# An antibody Fv against a TetR/AcrR family regulator

The target is a TetR/AcrR family transcriptional regulator from Chloroflexota, possibly just one domain of the full protein.

Target sequence: MPQKAKPEDRRIRRTRQLLQTALSELILEKGYEKVTVQDVIDRANVGRSTFYAHFESLDHLLLSGFEPLRAQFEDFLSGAEFDNESPWALSLTMFQQVQKQQGGFITLTHIQKFLYGYLLEHLKSSLPKRNKNIPPELLAHYVASSFIALMTWWIDNDYPLPAEKMNELFRQLVEPGTMALMMG

The site is mostly helical. It runs from an arginine-rich stretch at R10, R13 and R14 along to E29, and takes in L62, G65, F66, the segment from Q97 to Q101 and a loop carrying F105 and I106.

Starting Fv: VH: EVQLVESGAEVKKPGSSVKVSCMASGGTFDDQAFSWVRQAPGQGLEWMGGIDLLLERTNYAQKFQGRVTITADASTSTVYMELSSLRSEDTAVYYCARLRKIYFFLIPLYLIDVWGQGTTVTVSS VL: QSALTQPASLSGSPGQSITISCSGSSSDVGGLNFVSWYQQHPGKAPKLIIYDVSKRPSGVSDRLSGSKSGTTASLTISGLQAEDEADYYCSSSGSRLRIVFGGGTKLTVL

In silico complex, binder last:
Amino acid sequence: MPQKAKPEDRRIRRTRQLLQTALSELILEKGYEKVTVQDVIDRANVGRSTFYAHFESLDHLLLSGFEPLRAQFEDFLSGAEFDNESPWALSLTMFQQVQKQQGGFITLTHIQKFLYGYLLEHLKSSLPKRNKNIPPELLAHYVASSFIALMTWWIDNDYPLPAEKMNELFRQLVEPGTMALMMG
Amino acid sequence: EVQLVESGAEVKKPGSSVKVSCMASGGTFDDQAFSWVRQAPGQGLEWMGGIDLLLERTNYAQKFQGRVTITADASTSTVYMELSSLRSEDTAVYYCARLRKIYFFLIPLYLIDVWGQGTTVTVSS
Amino acid sequence: QSALTQPASLSGSPGQSITISCSGSSSDVGGLNFVSWYQQHPGKAPKLIIYDVSKRPSGVSDRLSGSKSGTTASLTISGLQAEDEADYYCSSSGSRLRIVFGGGTKLTVL
């Protein structure tokens, strides 16, 4: 039997989604670099104190937009149709999303921060059992930076390969070394 | 699994109003979004409007602005569509539909993932 | 009115491949970057067959595929069968709870 959301939890989700929607609309209208907190609270029809109750900054708000993608993959990993290929589904999704819409929404810096955080969390749960001498921060940084390097080249050369091929190459370049380090 | 059960067929006179209901089961009703889509005999699908219950927002297609009202009752898990000033061209099958958010980076986009069976509304003099 | 243009009808023979086009322009982010396709048999409610341009929901045949090139999205049905005879609608979404349908394509299997 599905549980009803508590009123306080629902109000928090509503406010966060209103702010996220306002930011996305403003980015489409004038680009991220021209958006202010005042623009966002005006569009969302919330107070400035309400904004800061939920987010530390516009960057924090922007990065929170990646959490639905993360939640979808975490639900997939815990669902009945789990696949050992799931970690590489996230990187494929990132290649696909960037190719579909260039400009305005996503900076490579925000993608790197999101991937680093995701990978760091995953690696901390698994690395201590496999190889104690490698800091998980180092490996997460390497993998996220390697992804950005491939993405940068792909964008700079006007997308000469399909997203699926880019993800295959990313996996081929990164997985053998990371697996070798994790095995030990 | 989400299921949508619509109210029964109706016959109405021109100038009157109709209010069609759609009971949703499954999931958390208050967190969901819904649309109404109609289809006149032999015609295509026509989006009328939608409601996002979490954000408490409604939006209507320009063609129906001013004549359509979409509301919901969380205590009965029911979405309503009311169409006023009925004309013969409003004769159609009216579908309720559950919306799913698919994220395109920062932006939630809506798609219809569950359709009701449809309710026929006939407007005749 | 609809910003998405589909051919009104198409026909094919069993075993053939047929492609249904969906053309449009949109200043919204969703547009052709987020296209879904619906199949509707006579007297039945529509059914989602393709979303996000090319993804198939569980239970949809791999004979159905979606793609996009430039300002045109396409639904391709390979190995055409009698059961594929139906109406097909493309759809797009905007960022503000707005959905647009194409005019629909009646597919006849001869």

Residues are numbered sequentially along each chain, without an antibody numbering scheme, and those of the Fv are labelled heavy or light. All structures here are models, and every effect on binding is predicted from them rather than measured.

## CDR-H1 and CDR-H3

The first candidate pairs heavy T28S with heavy D31N in CDR-H1, and it scores below the starting design. Heavy T28 only grazes target K4, while heavy D31 forms a salt bridge with target R13. The variant has no reliable pose. Removing a negative charge beside the arginines is a plausible cause, though the two substitutions cannot be separated.

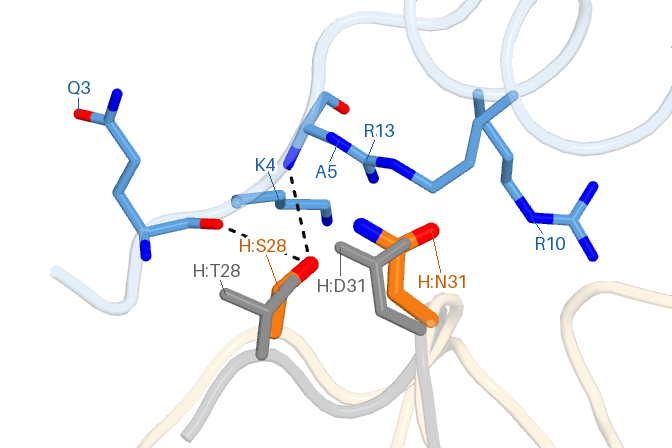
Heavy T28S and D31N near target K4, R10 and R13, with old side chains in gray, new ones in orange and target residues in blue. In every panel, a dashed line is a polar contact in that particular model; the text follows the consensus of the predictions, so the two can differ.

Heavy L106F, in CDR-H3, also scores below the start. The leucine rests against target L23, L62 and G65, a nonpolar patch. With phenylalanine the model cannot place the Fv with confidence, so there are no new contacts to explain the result.

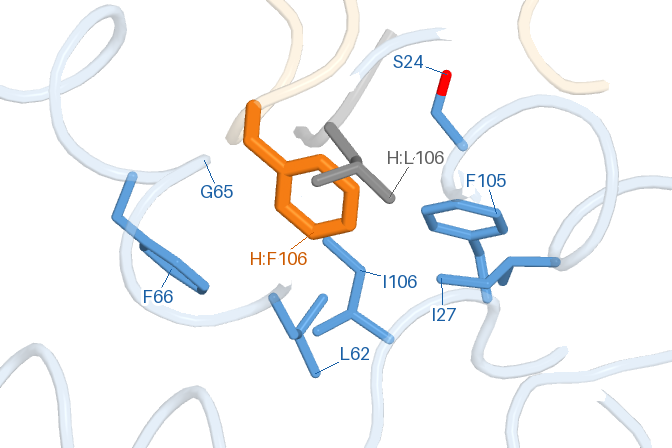
Heavy L106F near target S24, L62, G65 and I106.

Heavy F104L, in the same loop, scores above the start and becomes the running best. The phenylalanine lies against target Q97, K100 and Q101. Leucine keeps Q97 and K100, and nearby heavy L106 gains contact with target F105. The smaller side chain may let the loop settle while still covering the aliphatic parts of these long polar residues.

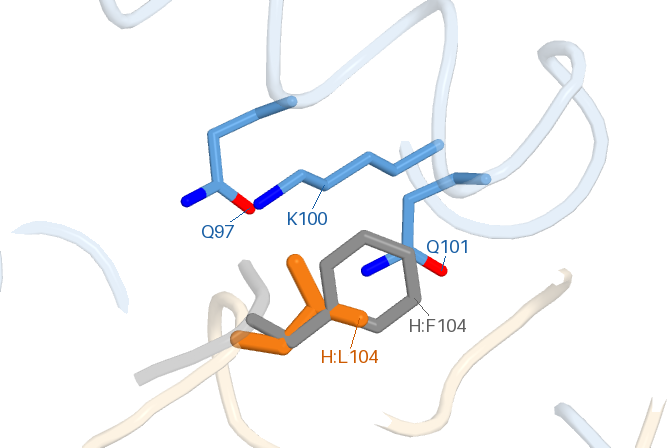
Heavy F104L beside target Q97, K100 and Q101.

## The arginine-rich helix

With heavy D30E and heavy D31Y in CDR-H1, the candidate scores below the running best. Heavy D30 meets target R10 through packing and a backbone hydrogen bond; glutamate still touches R10 but bonds to the backbone of target A5. Tyrosine at heavy 31 gives up the R13 salt bridge to lie against A5, R10 and R13. The added packing may be a poor exchange for charge pairing, although either substitution could be responsible.

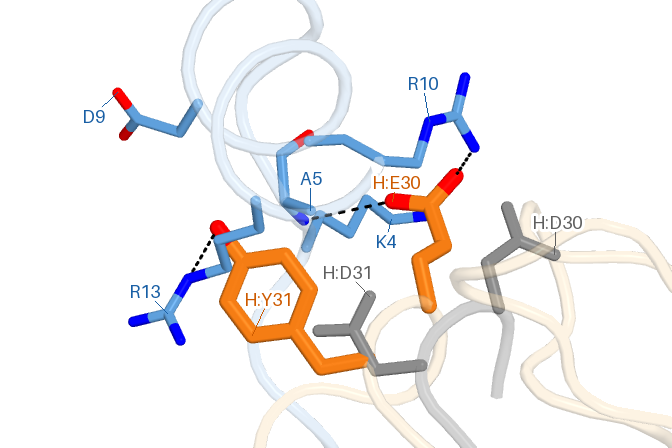
Heavy D30E and D31Y near target A5, R10 and R13.

Heavy L54Q in CDR-H2, together with light L32Q in CDR-L1, scores far below the running best. Heavy L54 lies across target R10, R14 and Q17, with a backbone hydrogen bond to R14, whereas light L32 has no consistent contact. No dependable pose emerges. I suspect the loss of nonpolar cover for the arginine stems, but the light substitution may contribute.

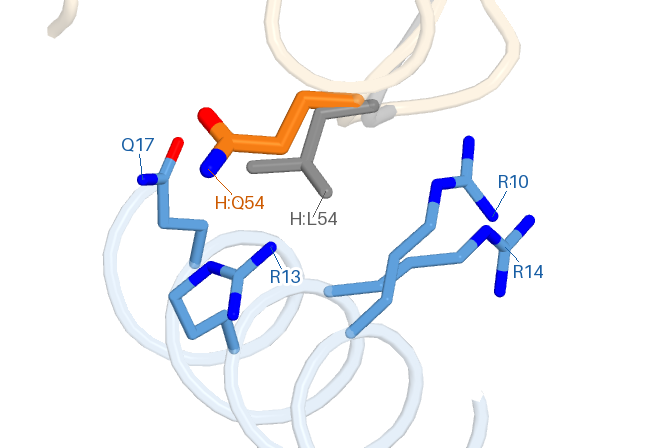
Heavy L54Q, laid onto the earlier design's pose, with target R10, R13, R14 and Q17.

Combining heavy L54F with heavy I107L in CDR-H3 gives a candidate that scores above the running best, and both are carried forward. Phenylalanine keeps the leucine's contacts and adds target R13; a flat ring is a natural partner for arginine side chains. Heavy 107 stays on target F105 and trades L28 for S24. Heavy P108 now reaches target T21, and light F34 reaches K100. The gain belongs to the pair, and it comes despite losing the salt bridge from heavy D31 to R13 and the contacts of heavy D30 and L53 with R10.

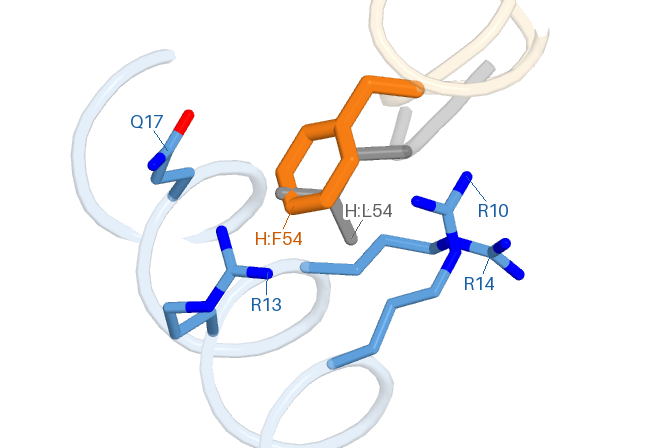
Heavy L54F against target R10, R13, R14 and Q17.

## The surface around target Q17, L18 and G65

Heavy L106Y scores far below the running best. The leucine now sits on target Q20, L62 and G65. Tyrosine keeps these, adding S24 and a backbone hydrogen bond to Q17. Elsewhere, heavy F105 leaves target L62, and light N33 loses its hydrogen bond to the K100 backbone. The hydroxyl may be awkward in this partly nonpolar patch, or the ring may shift its neighbours.

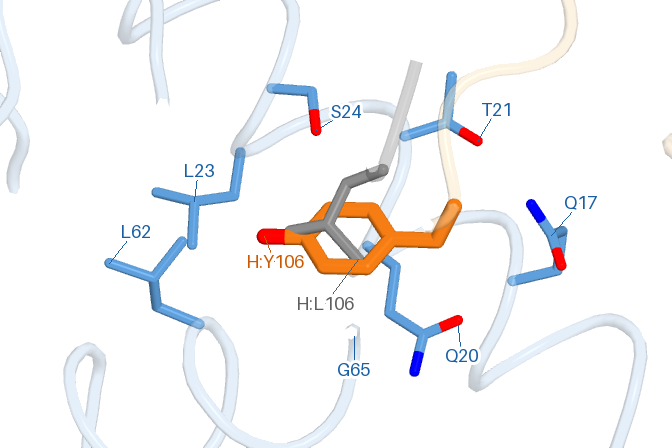
Heavy L106Y among target Q17, Q20, S24, L62 and G65.

Heavy L55N in CDR-H2 with light F34Q in CDR-L1 likewise scores far below the running best. Heavy L55 covers target Q17 and L18, and light F34 leans on K100. Both become polar amides, and the model finds no convincing pose. Lost hydrophobic packing at either place could account for that.

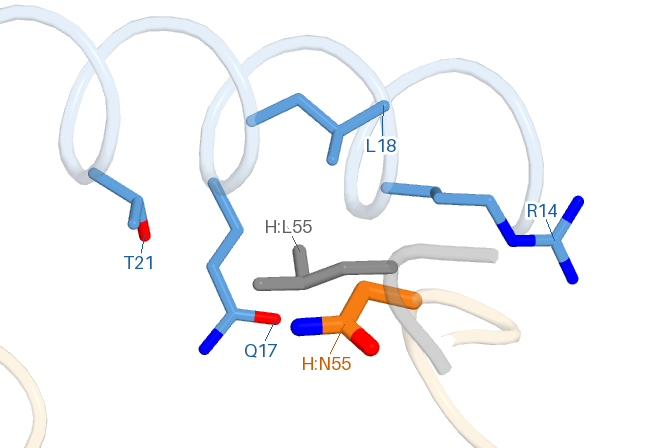
Heavy L55N near target R14, Q17, L18 and T21.

The candidate carrying heavy E56H in CDR-H2 and heavy F105K in CDR-H3 scores far below the running best too. Heavy E56 makes a salt bridge with target R14. Heavy F105 nestles among target L62, G65, F66, F105 and I106, its backbone bonded to Q97. The variant's placement is uncertain, but each substitution looks costly: one removes an acid beside an arginine, and the other puts a charge into a hydrophobic cluster.

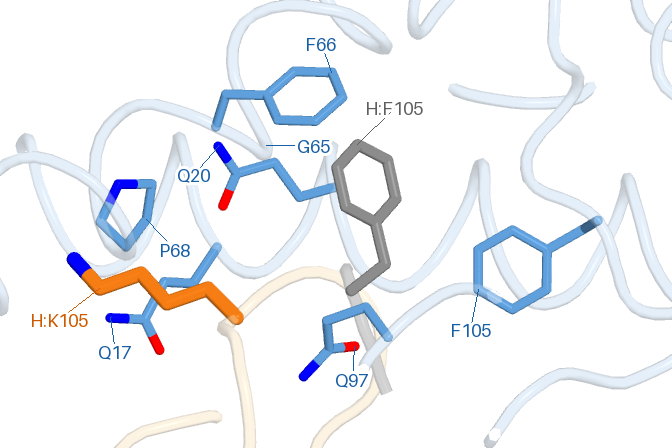
Heavy F105K, laid onto the earlier design's pose, near target G65, F66, Q97 and F105.

On its own, heavy L55F scores far below the running best. The ring keeps the leucine's contacts with target Q17 and L18, and a backbone hydrogen bond to R14 appears. Farther off, however, heavy F105 loses its bond to target Q97 and light N33 its bond to K100. My reading is that extra bulk here disturbs how the whole Fv sits.

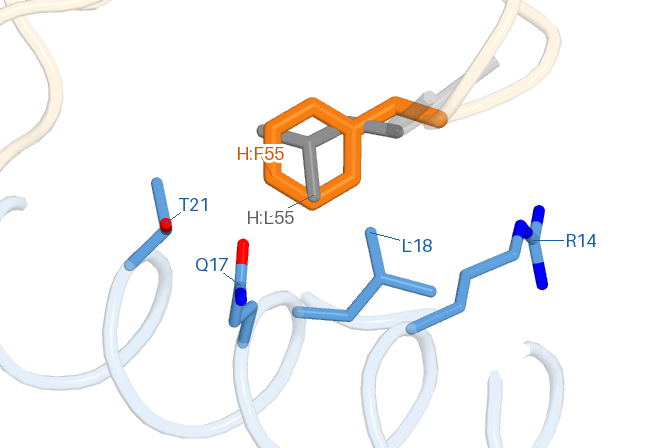
Heavy L55F beside target R14, Q17 and L18.

## CDR-H3, the light chain and CDR-H2

Heavy L106F, this time with light G30R in CDR-L1, scores far above the running best and takes its place. Phenylalanine retains target Q20, L62 and G65 and adds S24 and I106. Light G30 has no steady contact, but arginine reaches target L28 and Q101 and hydrogen bonds to the backbone at Q101 and G103. Exposed carbonyls at a helix end suit its positive tip. Meanwhile heavy F105 moves off L62 and G65 onto Q97, V98 and Q101.

Since heavy L106F alone scores below the start, it is tempting to credit the arginine. But the background has changed as well, and light G30R is never tested alone.

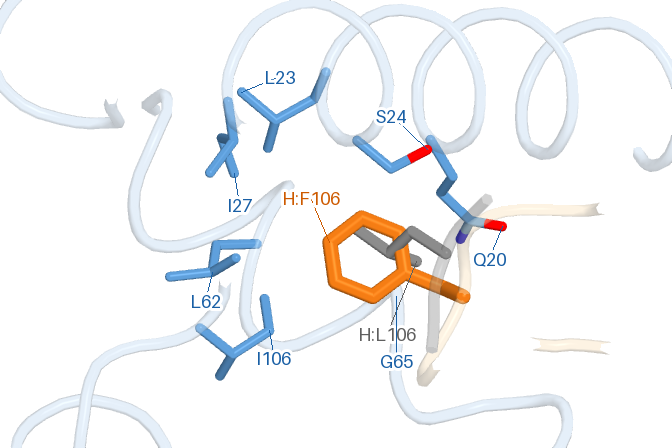
Heavy L106F among target Q20, S24, L62, G65 and I106.

Heavy L104I with light R96P in CDR-L3 scores far below the running best. Heavy L104 touches target K100, Q101 and F105, and isoleucine loses F105. Proline at light 96 stays on target E25 and removes a positive charge near R43, which ought to help. Yet heavy F105 loses target I111, and light R30 its bond to G103. Isoleucine's branching or proline's rigidity could be reshaping the loops.

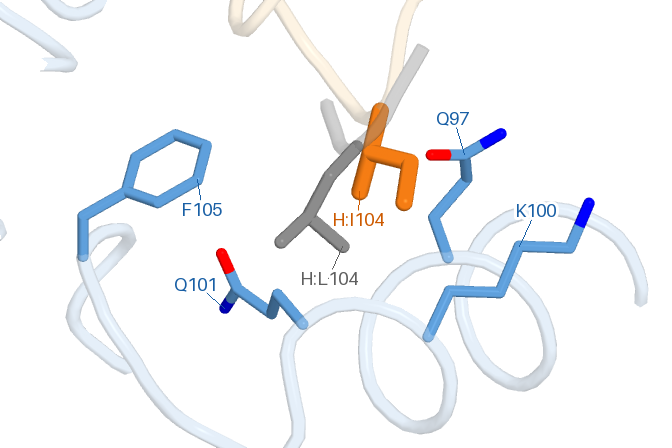
Heavy L104I near target Q97, K100, Q101 and F105.

Heavy L104S alone also scores far below the running best. Serine hydrogen bonds to target Q97 and Q101 but gives up the leucine's packing on K100 and F105. Heavy F105 and F106 lose target I111 and I106 respectively, and heavy Y103 loses its backbone bond to Q97. The new hydrogen bonds apparently cannot replace a well-fitted nonpolar side chain.

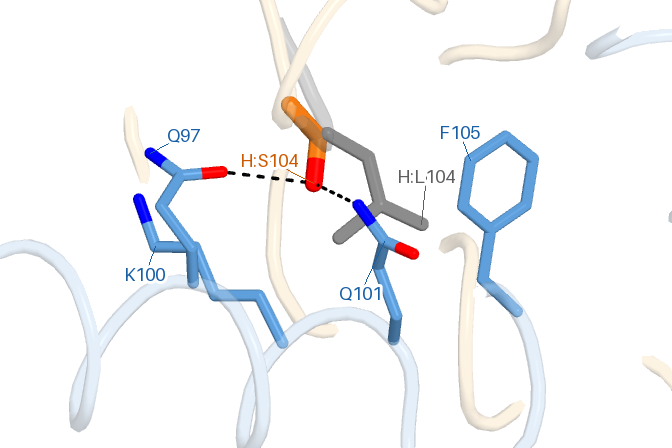
Heavy L104S near target Q97, K100, Q101 and F105.

In CDR-H2, heavy L55V plus heavy R57V scores far below the running best. Valine at heavy 55 still touches target Q17 and L18. Heavy R57 lies on L18 and forms a salt bridge with E25, while its replacement scarcely reaches L18. Light R96 picks up a salt bridge to E25, but heavy L107 loses target E25 and F105. Losing the arginine's reach is a likely cost, though the shorter residue at heavy 55 may share the blame.

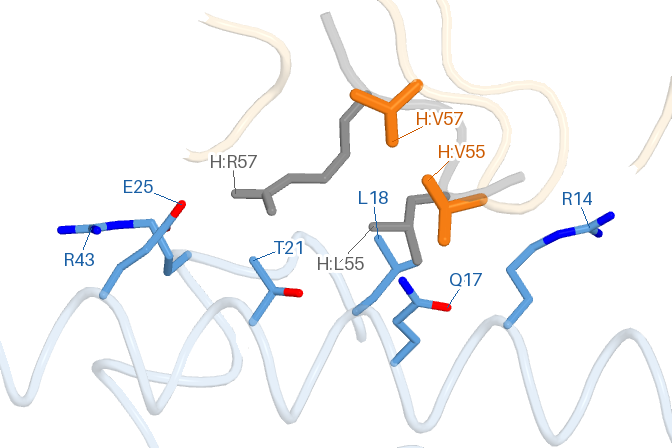
Heavy L55V and R57V near target Q17, L18 and E25.

## The whole interface

The best design overall carries heavy L54F, F104L, L106F and I107L with light G30R. It scores far above the start, and its interface is predicted with confidence.

Final Fv: VH: EVQLVESGAEVKKPGSSVKVSCMASGGTFDDQAFSWVRQAPGQGLEWMGGIDLFLERTNYAQKFQGRVTITADASTSTVYMELSSLRSEDTAVYYCARLRKIYLFFLPLYLIDVWGQGTTVTVSS VL: QSALTQPASLSGSPGQSITISCSGSSSDVRGLNFVSWYQQHPGKAPKLIIYDVSKRPSGVSDRLSGSKSGTTASLTISGLQAEDEADYYCSSSGSRLRIVFGGGTKLTVL

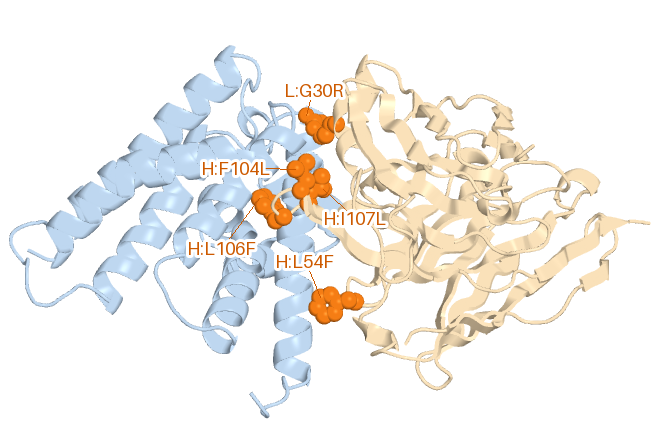
The final complex, with the target in pale blue, the Fv in pale orange and side chains that differ from the start as orange spheres.

## What the target wants

The predictions favor a hydrophobic CDR-H3. Leucine does best of the residues tried at heavy 104, and heavy F105 fills the cluster around target F66, V98, F105, I106 and I111. Heavy L107 lies alongside. Phenylalanine at heavy 106 is favored only in context, alongside light R30 bonding to the target backbone at Q101 and G103.

Along the arginine-rich helix, the favored arrangement is an aromatic ring at heavy 54, leucine at heavy 55, acids at heavy 31 and 56 pairing with target R10 and R14, and heavy R57 facing E25. Light N33, F34 and D52 gather around target K100. Much of this rests on paired substitutions or modelled contacts alone.

The clearest things to avoid are serine at heavy 104, phenylalanine at heavy 55 and tyrosine at heavy 106. Each adds hydrogen bonding locally while contacts elsewhere slip away. More tentatively, the predictions argue against polar replacements for the hydrophobic contacts and against removing the charged partners.